Interviewer: A glutamine follows a pair of prolines in one loop of the target, and the starting binder gathers around it. The target is a predicted transcriptional regulator from Microbacterium with HTH and PUA-like domains, possibly shown only in part: MTAVLLSVKPVYADALLAGTKKAEVRRRFPSAAPGTSVFIYASSPVRALVGTLRLDQITRAAPDIVWRDHHHQIEIAEDALTHYLAGRDEAAMLWVSRPNRWGAKIPLQEMREKLRLEPPQSFRYLTDAMVAELHTMRPSERILQSPTTSAGAPFRAASARWR

The starting design is a 75-residue minibinder: SEIRERYQVYMPGEELDEAMEALRSGRITLEELRALMAEANREIAEAYGPETASERNLRIQDDLLDALEEWLASQ

In silico complex, binder last:
Amino acid sequence: MTAVLLSVKPVYADALLAGTKKAEVRRRFPSAAPGTSVFIYASSPVRALVGTLRLDQITRAAPDIVWRDHHHQIEIAEDALTHYLAGRDEAAMLWVSRPNRWGAKIPLQEMREKLRLEPPQSFRYLTDAMVAELHTMRPSERILQSPTTSAGAPFRAASARWR
Amino acid sequence: SEIRERYQVYMPGEELDEAMEALRSGRITLEELRALMAEANREIAEAYGPETASERNLRIQDDLLDALEEWLASQ
Repeated sequence: MTAVLLSVKPVYADALLAGTKKAEVRRRFPSAAPGTSVFIYASSPVRALVGTLRLDQITRAAPDIVWRDHHHQIEIAEDALTHYLAGRDEAAMLWVSRPNRWGAKIPLQEMREKLRLEPPQSFRYLTDAMVAELHTMRPSERILQSPTTSAGAPFRAASARWR
Repeated sequence: SEIRERYQVYMPGEELDEAMEALRSGRITLEELRALMAEANREIAEAYGPETASERNLRIQDDLLDALEEWLASQ
């Protein structure tokens, strides 16, 4: 029912959809129900929607605990994680399963033309109408939605500073 | 709030509420928020790819900042 779209660099998108990366780490992420569908936009140079995952759980921990306890599950180099989480007190781990890499990507031009969908800054919510349209475009997947304006979390880093 | 309802598709509504309270209470100014958002945009492009700081996404931010300015003036 509820779905999210994540913008992810290609190396991490590949690891997620291969099933070797068990969790996507985010500086902040709102609550989302277990079972939420996760759509993956792989950023430049891929620039396409590439598949789906199921969100199983969100856990939160300090950056050093994320590395100490979970480094084998997140498929990111220590220095890259340290840089990404610099200055943060807490990170969200989005635990995922059921990777489903689509046989055919949906390129960014098609996202814009058929869905009126921009890659989100970090993530965005997808409406049922948007998911339905995505399902129509990928016949081997159940996808329900229509286009809306893209969004991310432009305030995620900023909000941490003003709290 | 009207701002939360309009912009929560784009970001968590809780973060919007926190920003609005910080503005209302004077913990930050609108100029400071604009600067923080500009820094966040650079971090977003680095973390998730350059097209995620697209012209369309930047327009949404400008619209939000204009809405916050109008809302703040009414407080």

Designer: That glutamine is Gln121. Every structure and every shift in binding here is computed, with no measurement to confirm it. Changes are always in the binder, and the residues they touch belong to the target.

Interviewer: Ile44, in helix 3, rests against Gln121. Is Ile44→Gln predicted to alter binding?

Designer: Yes, to strengthen it greatly, making this the running best. Gln44 still rests on Gln121, and an amide may suit that polar neighbour better. The binder's Val9 also gains a backbone hydrogen bond with Tyr125, while its Glu51 loses touch with Pro119.

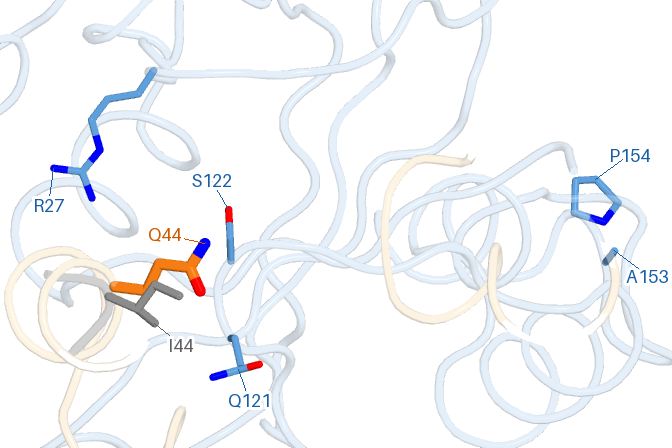
Ile44→Gln near the target's Gln121 and Ser122, with the old side chain gray, the new one orange and target residues blue. These views use one predicted model apiece and draw its polar contacts as dashes; a bond that most other predictions lack is treated as absent in the text.

Interviewer: Gln61, in helix 4, hydrogen-bonds to Gln121. Tell me whether Gln61→Tyr gains or loses predicted affinity.

Designer: It loses heavily, and no reliable bound arrangement emerges. The ring probably cannot reproduce the amide's hydrogen bond in that space.

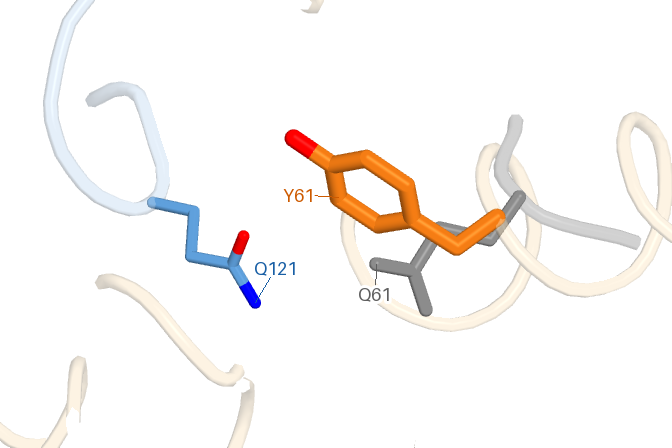
Gln61→Tyr beside the target's Gln121.

Interviewer: Ser54, in the loop before helix 4, hydrogen-bonds to Glu118. Does the model favour Ser54→Gly?

Designer: It disfavours it. Glycine makes no lasting contact, and the binder shifts. Despite new contacts with Arg124 and Tyr125, its Arg56 loses a hydrogen bond to the Arg116 backbone and approaches the like-charged Arg112. The hydroxyl seems to hold this loop in position.

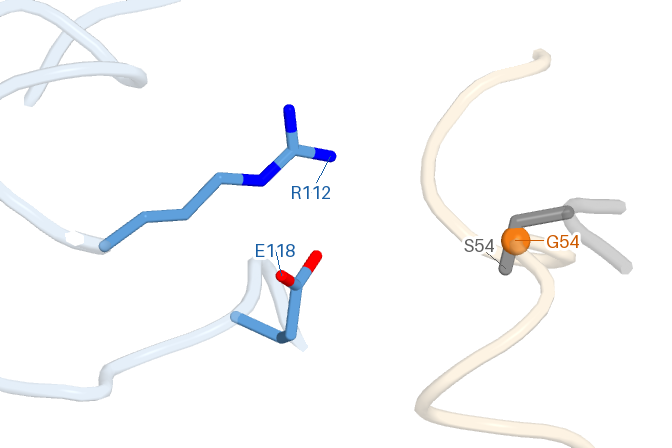
Ser54→Gly with the target's Arg112 and Glu118.

Interviewer: Glu51, in the same loop, hydrogen-bonds to Tyr41 and to Ser44's side chain and backbone, and lies against Ser43. Would Glu51→Pro be expected to bind differently?

Designer: Yes, far more weakly, with no dependable placement. Proline cannot accept those hydrogen bonds, which likely anchor the loop.

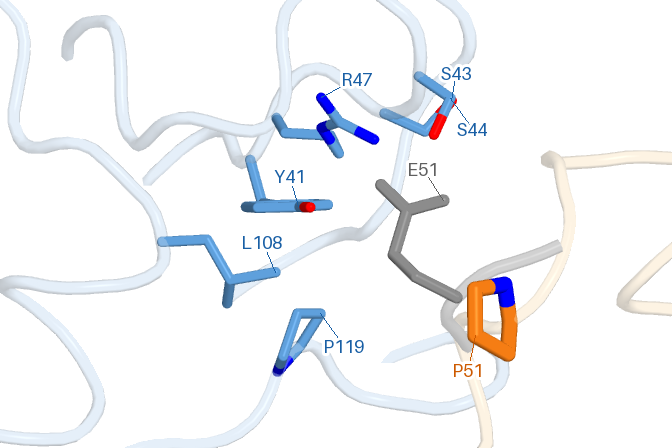
Glu51→Pro near the target's Tyr41, Ser43 and Ser44.

Interviewer: Does Glu51→Tyr, replacing that same partner of Tyr41 and Ser44, gain or lose computed affinity?

Designer: It loses a great deal, and the docking is uncertain. One hydroxyl on a bulky ring appears a poor substitute for a carboxylate.

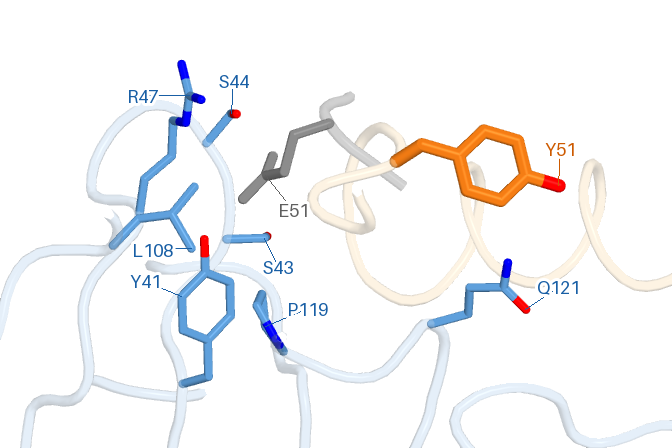
Glu51→Tyr among the target's Tyr41, Ser43, Ser44 and Arg47.

Interviewer: Glu46, in helix 3, hydrogen-bonds to His83 and, through its backbone, to Lys9. Do the predictions favour Glu46→Arg?

Designer: They strongly disfavour it, yielding no convincing complex. Arginine may break the His83 bond, and it brings positive charge near the lysine.

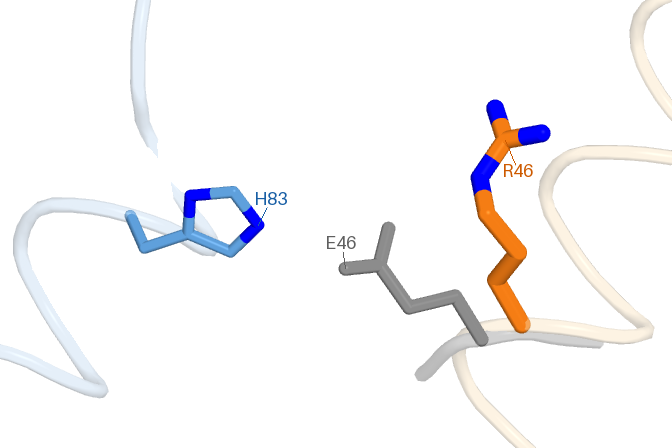
Glu46→Arg beside the target's His83.

Interviewer: Back to Glu51 and its bonds with Tyr41 and Ser44. Would Glu51→Leu change modelled binding?

Designer: Yes, weakening it sharply and leaving the binder's position unresolved. Leucine is similar in size but nonpolar, so filling the space is apparently not enough.

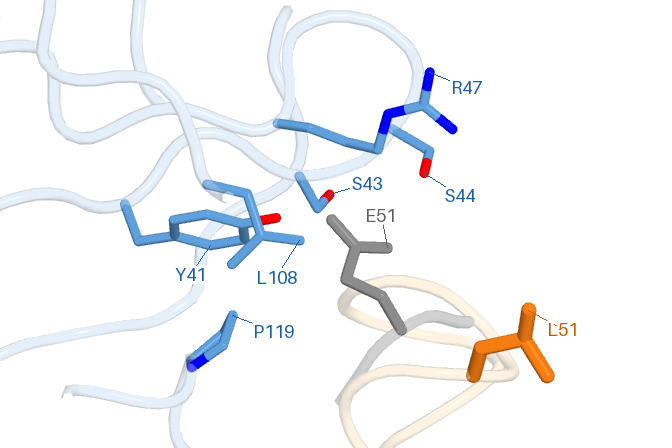
Glu51→Leu near the target's Tyr41, Ser43 and Ser44.

Interviewer: Glu14, in helix 2, has no lasting contact with the target. Is Glu14→Leu expected to gain or lose affinity?

Designer: To lose it. Leucine only grazes Arg28, while the binder's Val9 loses its Tyr125 bond and its Pro12 leaves Pro30 and Phe123. The lost negative charge may matter near this arginine-rich surface, though the contacts don't establish that.

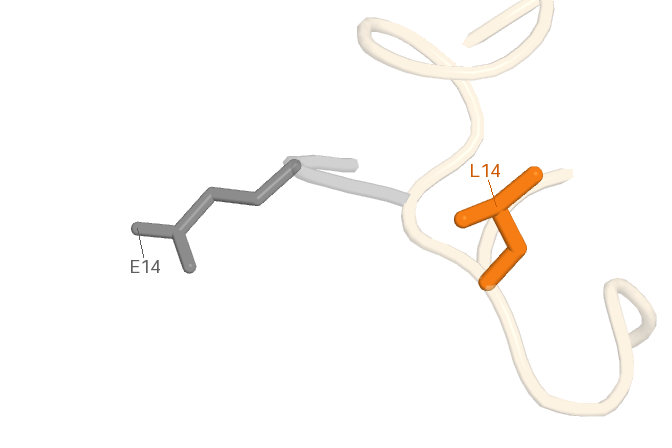
Glu14→Leu, with no target residue close enough to draw.

Interviewer: Arg56, in helix 4, lies against Glu118 and hydrogen-bonds to the Arg116 backbone. Does Arg56→Pro help or hinder predicted binding?

Designer: It helps, and this candidate becomes the running best. Pro56 keeps the Glu118 contact without the Arg116 bond, and the binder's Glu43 gains a backbone hydrogen bond to Arg27. Proline may steady the start of the helix, while removing a positive charge near Arg112.

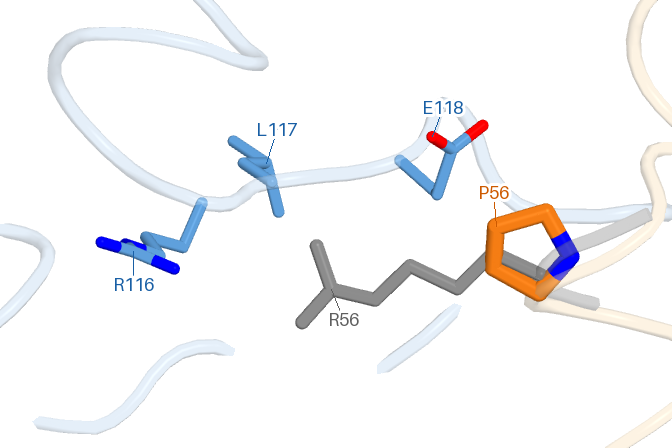
Arg56→Pro with the target's Arg116, Leu117 and Glu118.

Interviewer: Val9, in helix 1, pairs its backbone with Tyr125. Glu43, in helix 3, has that Arg27 bond and a salt bridge to Arg88. Would Val9→Ile with Glu43→Ala be predicted to bind differently?

Designer: Yes, more strongly, so both carry forward in the running best. Ile9 keeps the backbone pairing and now nestles against Tyr125, Leu126 and Thr127. Ala43 keeps the Arg27 bond but gives up the salt bridge. The added packing plausibly helps, but neither change can be credited alone.

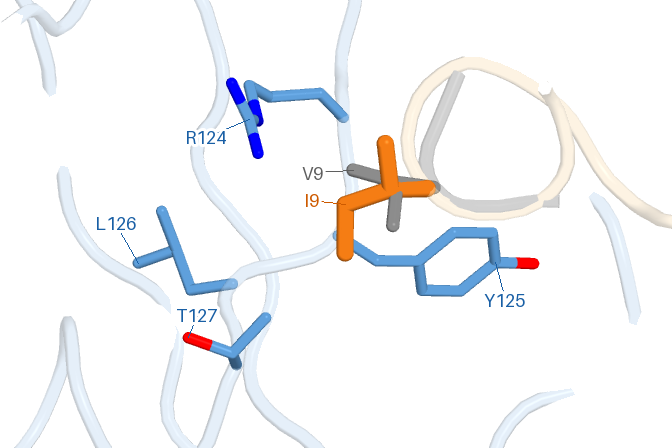
Val9→Ile along the target's Arg124, Tyr125, Leu126 and Thr127.

Interviewer: Pro56 now sits against Glu118. Tell me whether Pro56→Tyr gains or loses modelled affinity.

Designer: It loses substantially. Tyrosine still touches Glu118, but the binder moves, its Ile9 leaving Leu126 and its Gln44 leaving Gln121 and Ser122. A compact, rigid residue seems to seat this helix better than a large one.

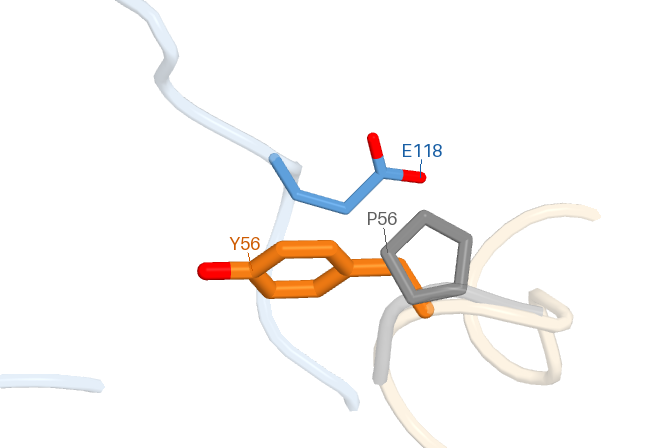
Pro56→Tyr beside the target's Glu118.

Interviewer: Gly49, in the loop after helix 3, just brushes Ser43. Does the computation favour Gly49→Val?

Designer: It disfavours it severely, and offers no trustworthy binding position. A branched side chain may crowd the target or resist a turn that glycine makes easily.

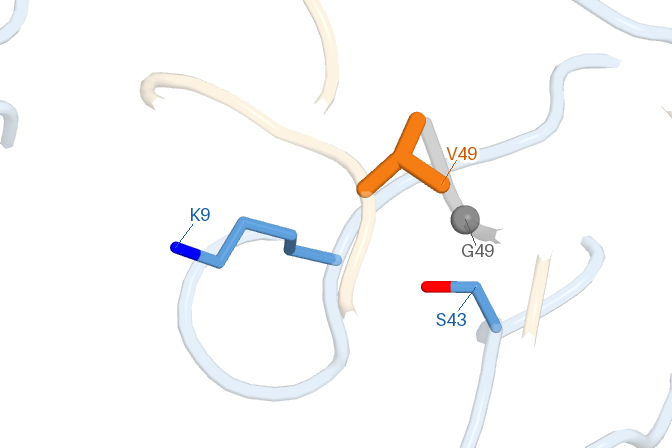
Gly49→Val near the target's Lys9 and Ser43.

Interviewer: Ile9 lies along Tyr125 to Thr127, and Glu15, in helix 2, rests on Arg28 and forms a salt bridge with it. Would Ile9→Asp with Glu15→Pro alter expected binding?

Designer: Yes, making it much weaker. Asp9 trades its backbone pairing and packing for contact with Arg124, and Pro15 touches Arg28 without the bridge. The binder's Pro12 and Ala43 lose their contacts too. Its Glu14 now bridges to Arg88 and its Pro50 meets Ser44, apparently too little compensation. Either change could be responsible.

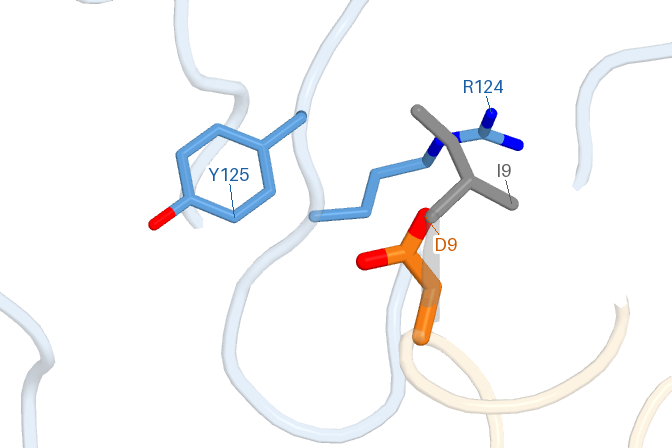
Ile9→Asp with the target's Arg124 and Tyr125.

Interviewer: Glu46 bonds to His83 and Lys9, while Asn57, in helix 4, hydrogen-bonds to the Pro119 backbone and lies against Gln121. Does Glu46→Pro with Asn57→Tyr gain or lose predicted affinity?

Designer: It loses markedly, with no credible fit. Both side chains that made hydrogen bonds are gone, and proline may distort helix 3, but the effects can't be separated.

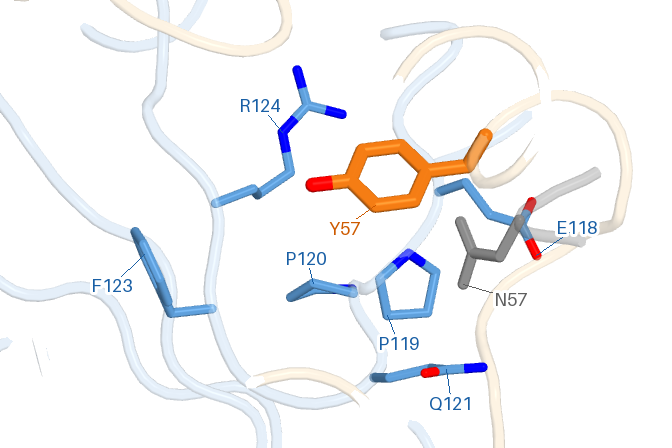
Asn57→Tyr near the target's Pro119, Pro120 and Gln121.

Interviewer: Ala47, in helix 3, sits against Tyr84. Is Ala47→Arg computed to favour binding or disfavour it?

Designer: To disfavour it strongly, and the binder finds no clear seat. A long cation probably fits badly where a methyl group sat, especially near Lys9 and Arg27.

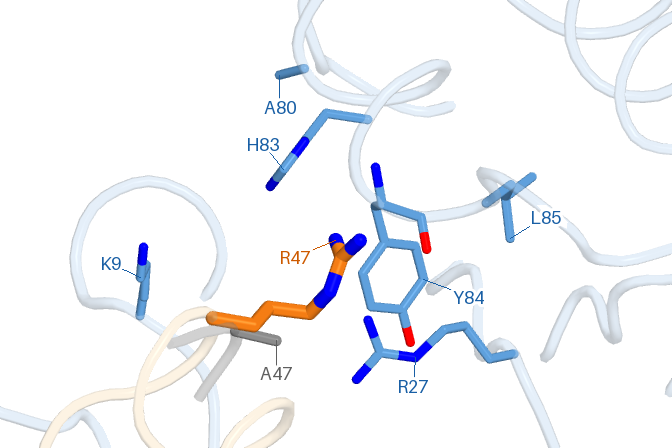
Ala47→Arg among the target's Lys9, Arg27, His83 and Tyr84.

Interviewer: Glu51 still bonds to Tyr41 and Ser44. Would Glu51→Arg bind any differently in the model?

Designer: Yes, much more weakly, without a well-defined complex. Arginine donates hydrogen bonds where glutamate accepts them. Like proline, tyrosine and leucine, it lacks the carboxylate this spot seems to need.

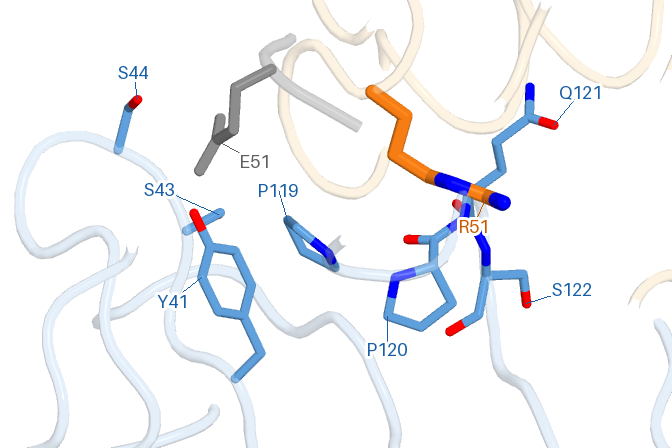
Glu51→Arg near the target's Tyr41, Ser43 and Ser44.

Interviewer: Glu15 pairs with Arg28, and Ala40, in helix 3, has no regular target partner. Tell me whether Glu15→Phe with Ala40→Val gains or loses expected affinity.

Designer: It loses a lot, and the bound arrangement is doubtful. Removing the salt bridge is a plausible cause, as with Glu15→Pro, but neither candidate isolates it.

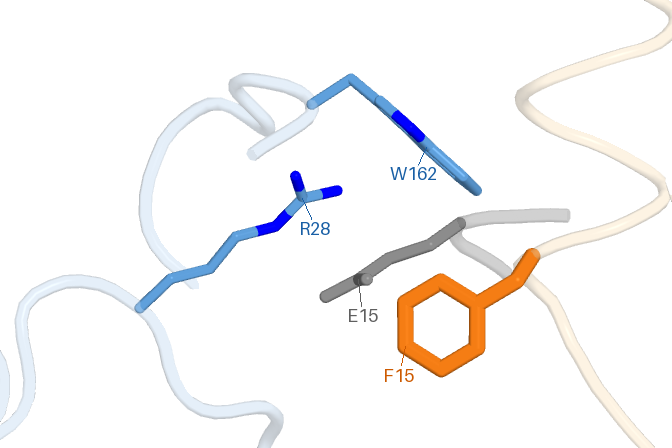
Glu15→Phe with the target's Arg28 and Trp162.

Interviewer: Asn57 holds the Pro119 backbone and touches Gln121. Do the predictions favour Asn57→Lys?

Designer: They disfavour it heavily, giving no secure placement. Lysine, like tyrosine, may be too long to make asparagine's close backbone bond.

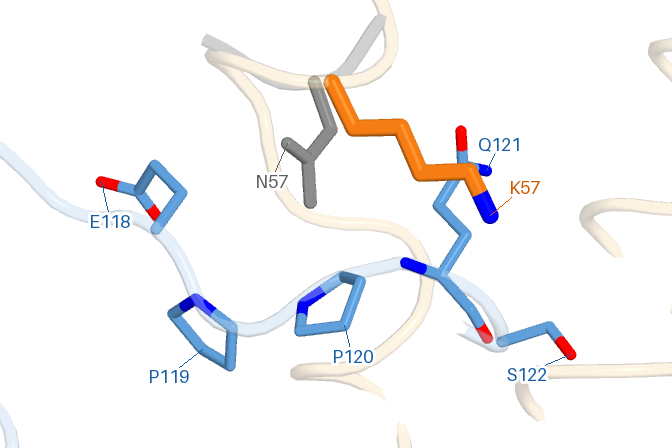
Asn57→Lys near the target's Pro119, Pro120 and Gln121.

Interviewer: Which design comes out best overall?

Designer: The one carrying Val9→Ile, Glu43→Ala, Ile44→Gln and Arg56→Pro. It is predicted to bind far better than the start, with a confidently modelled interface: SEIRERYQIYMPGEELDEAMEALRSGRITLEELRALMAEANRAQAEAYGPETASEPNLRIQDDLLDALEEWLASQ

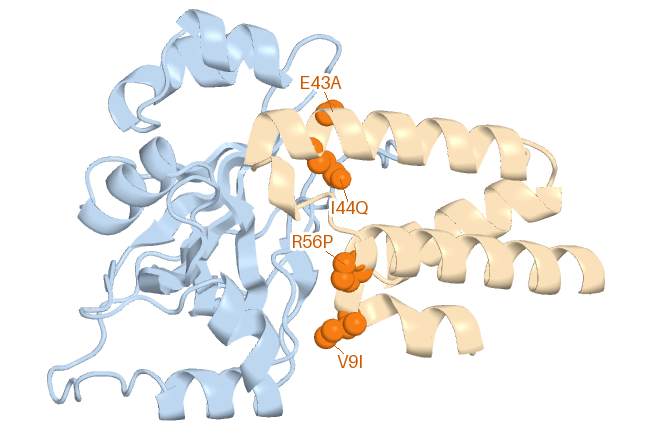
The final complex, with the target pale blue, the binder pale orange and side chains that differ from the start as orange spheres.

Interviewer: What does this target want from a binder?

Designer: The predictions favour precisely placed polar groups. The binder's Glu51 supplies a carboxylate for Tyr41 and Ser44, its Glu46 meets His83, and its Ser54 offers Glu118 a hydroxyl. Around the target's Gln121 they favour amides, with binder residues Gln44, Asn57 and Gln61, plus Asn41, which never varies. The binder's Tyr48, also never varied, lies against Ser7, Arg26, Tyr84 and Ser122.

They also favour compact binder residues at Ala47, Gly49 and Pro56. Less certainly, since those changes come paired, they favour a hydrophobic Ile9 along Tyr125 to Thr127 and an acidic Glu15 facing Arg28. They weigh against losing the charge at binder position 14, bulky rings at 51, 56 or 61, and positive side chains at 46, 47, 51 or 57.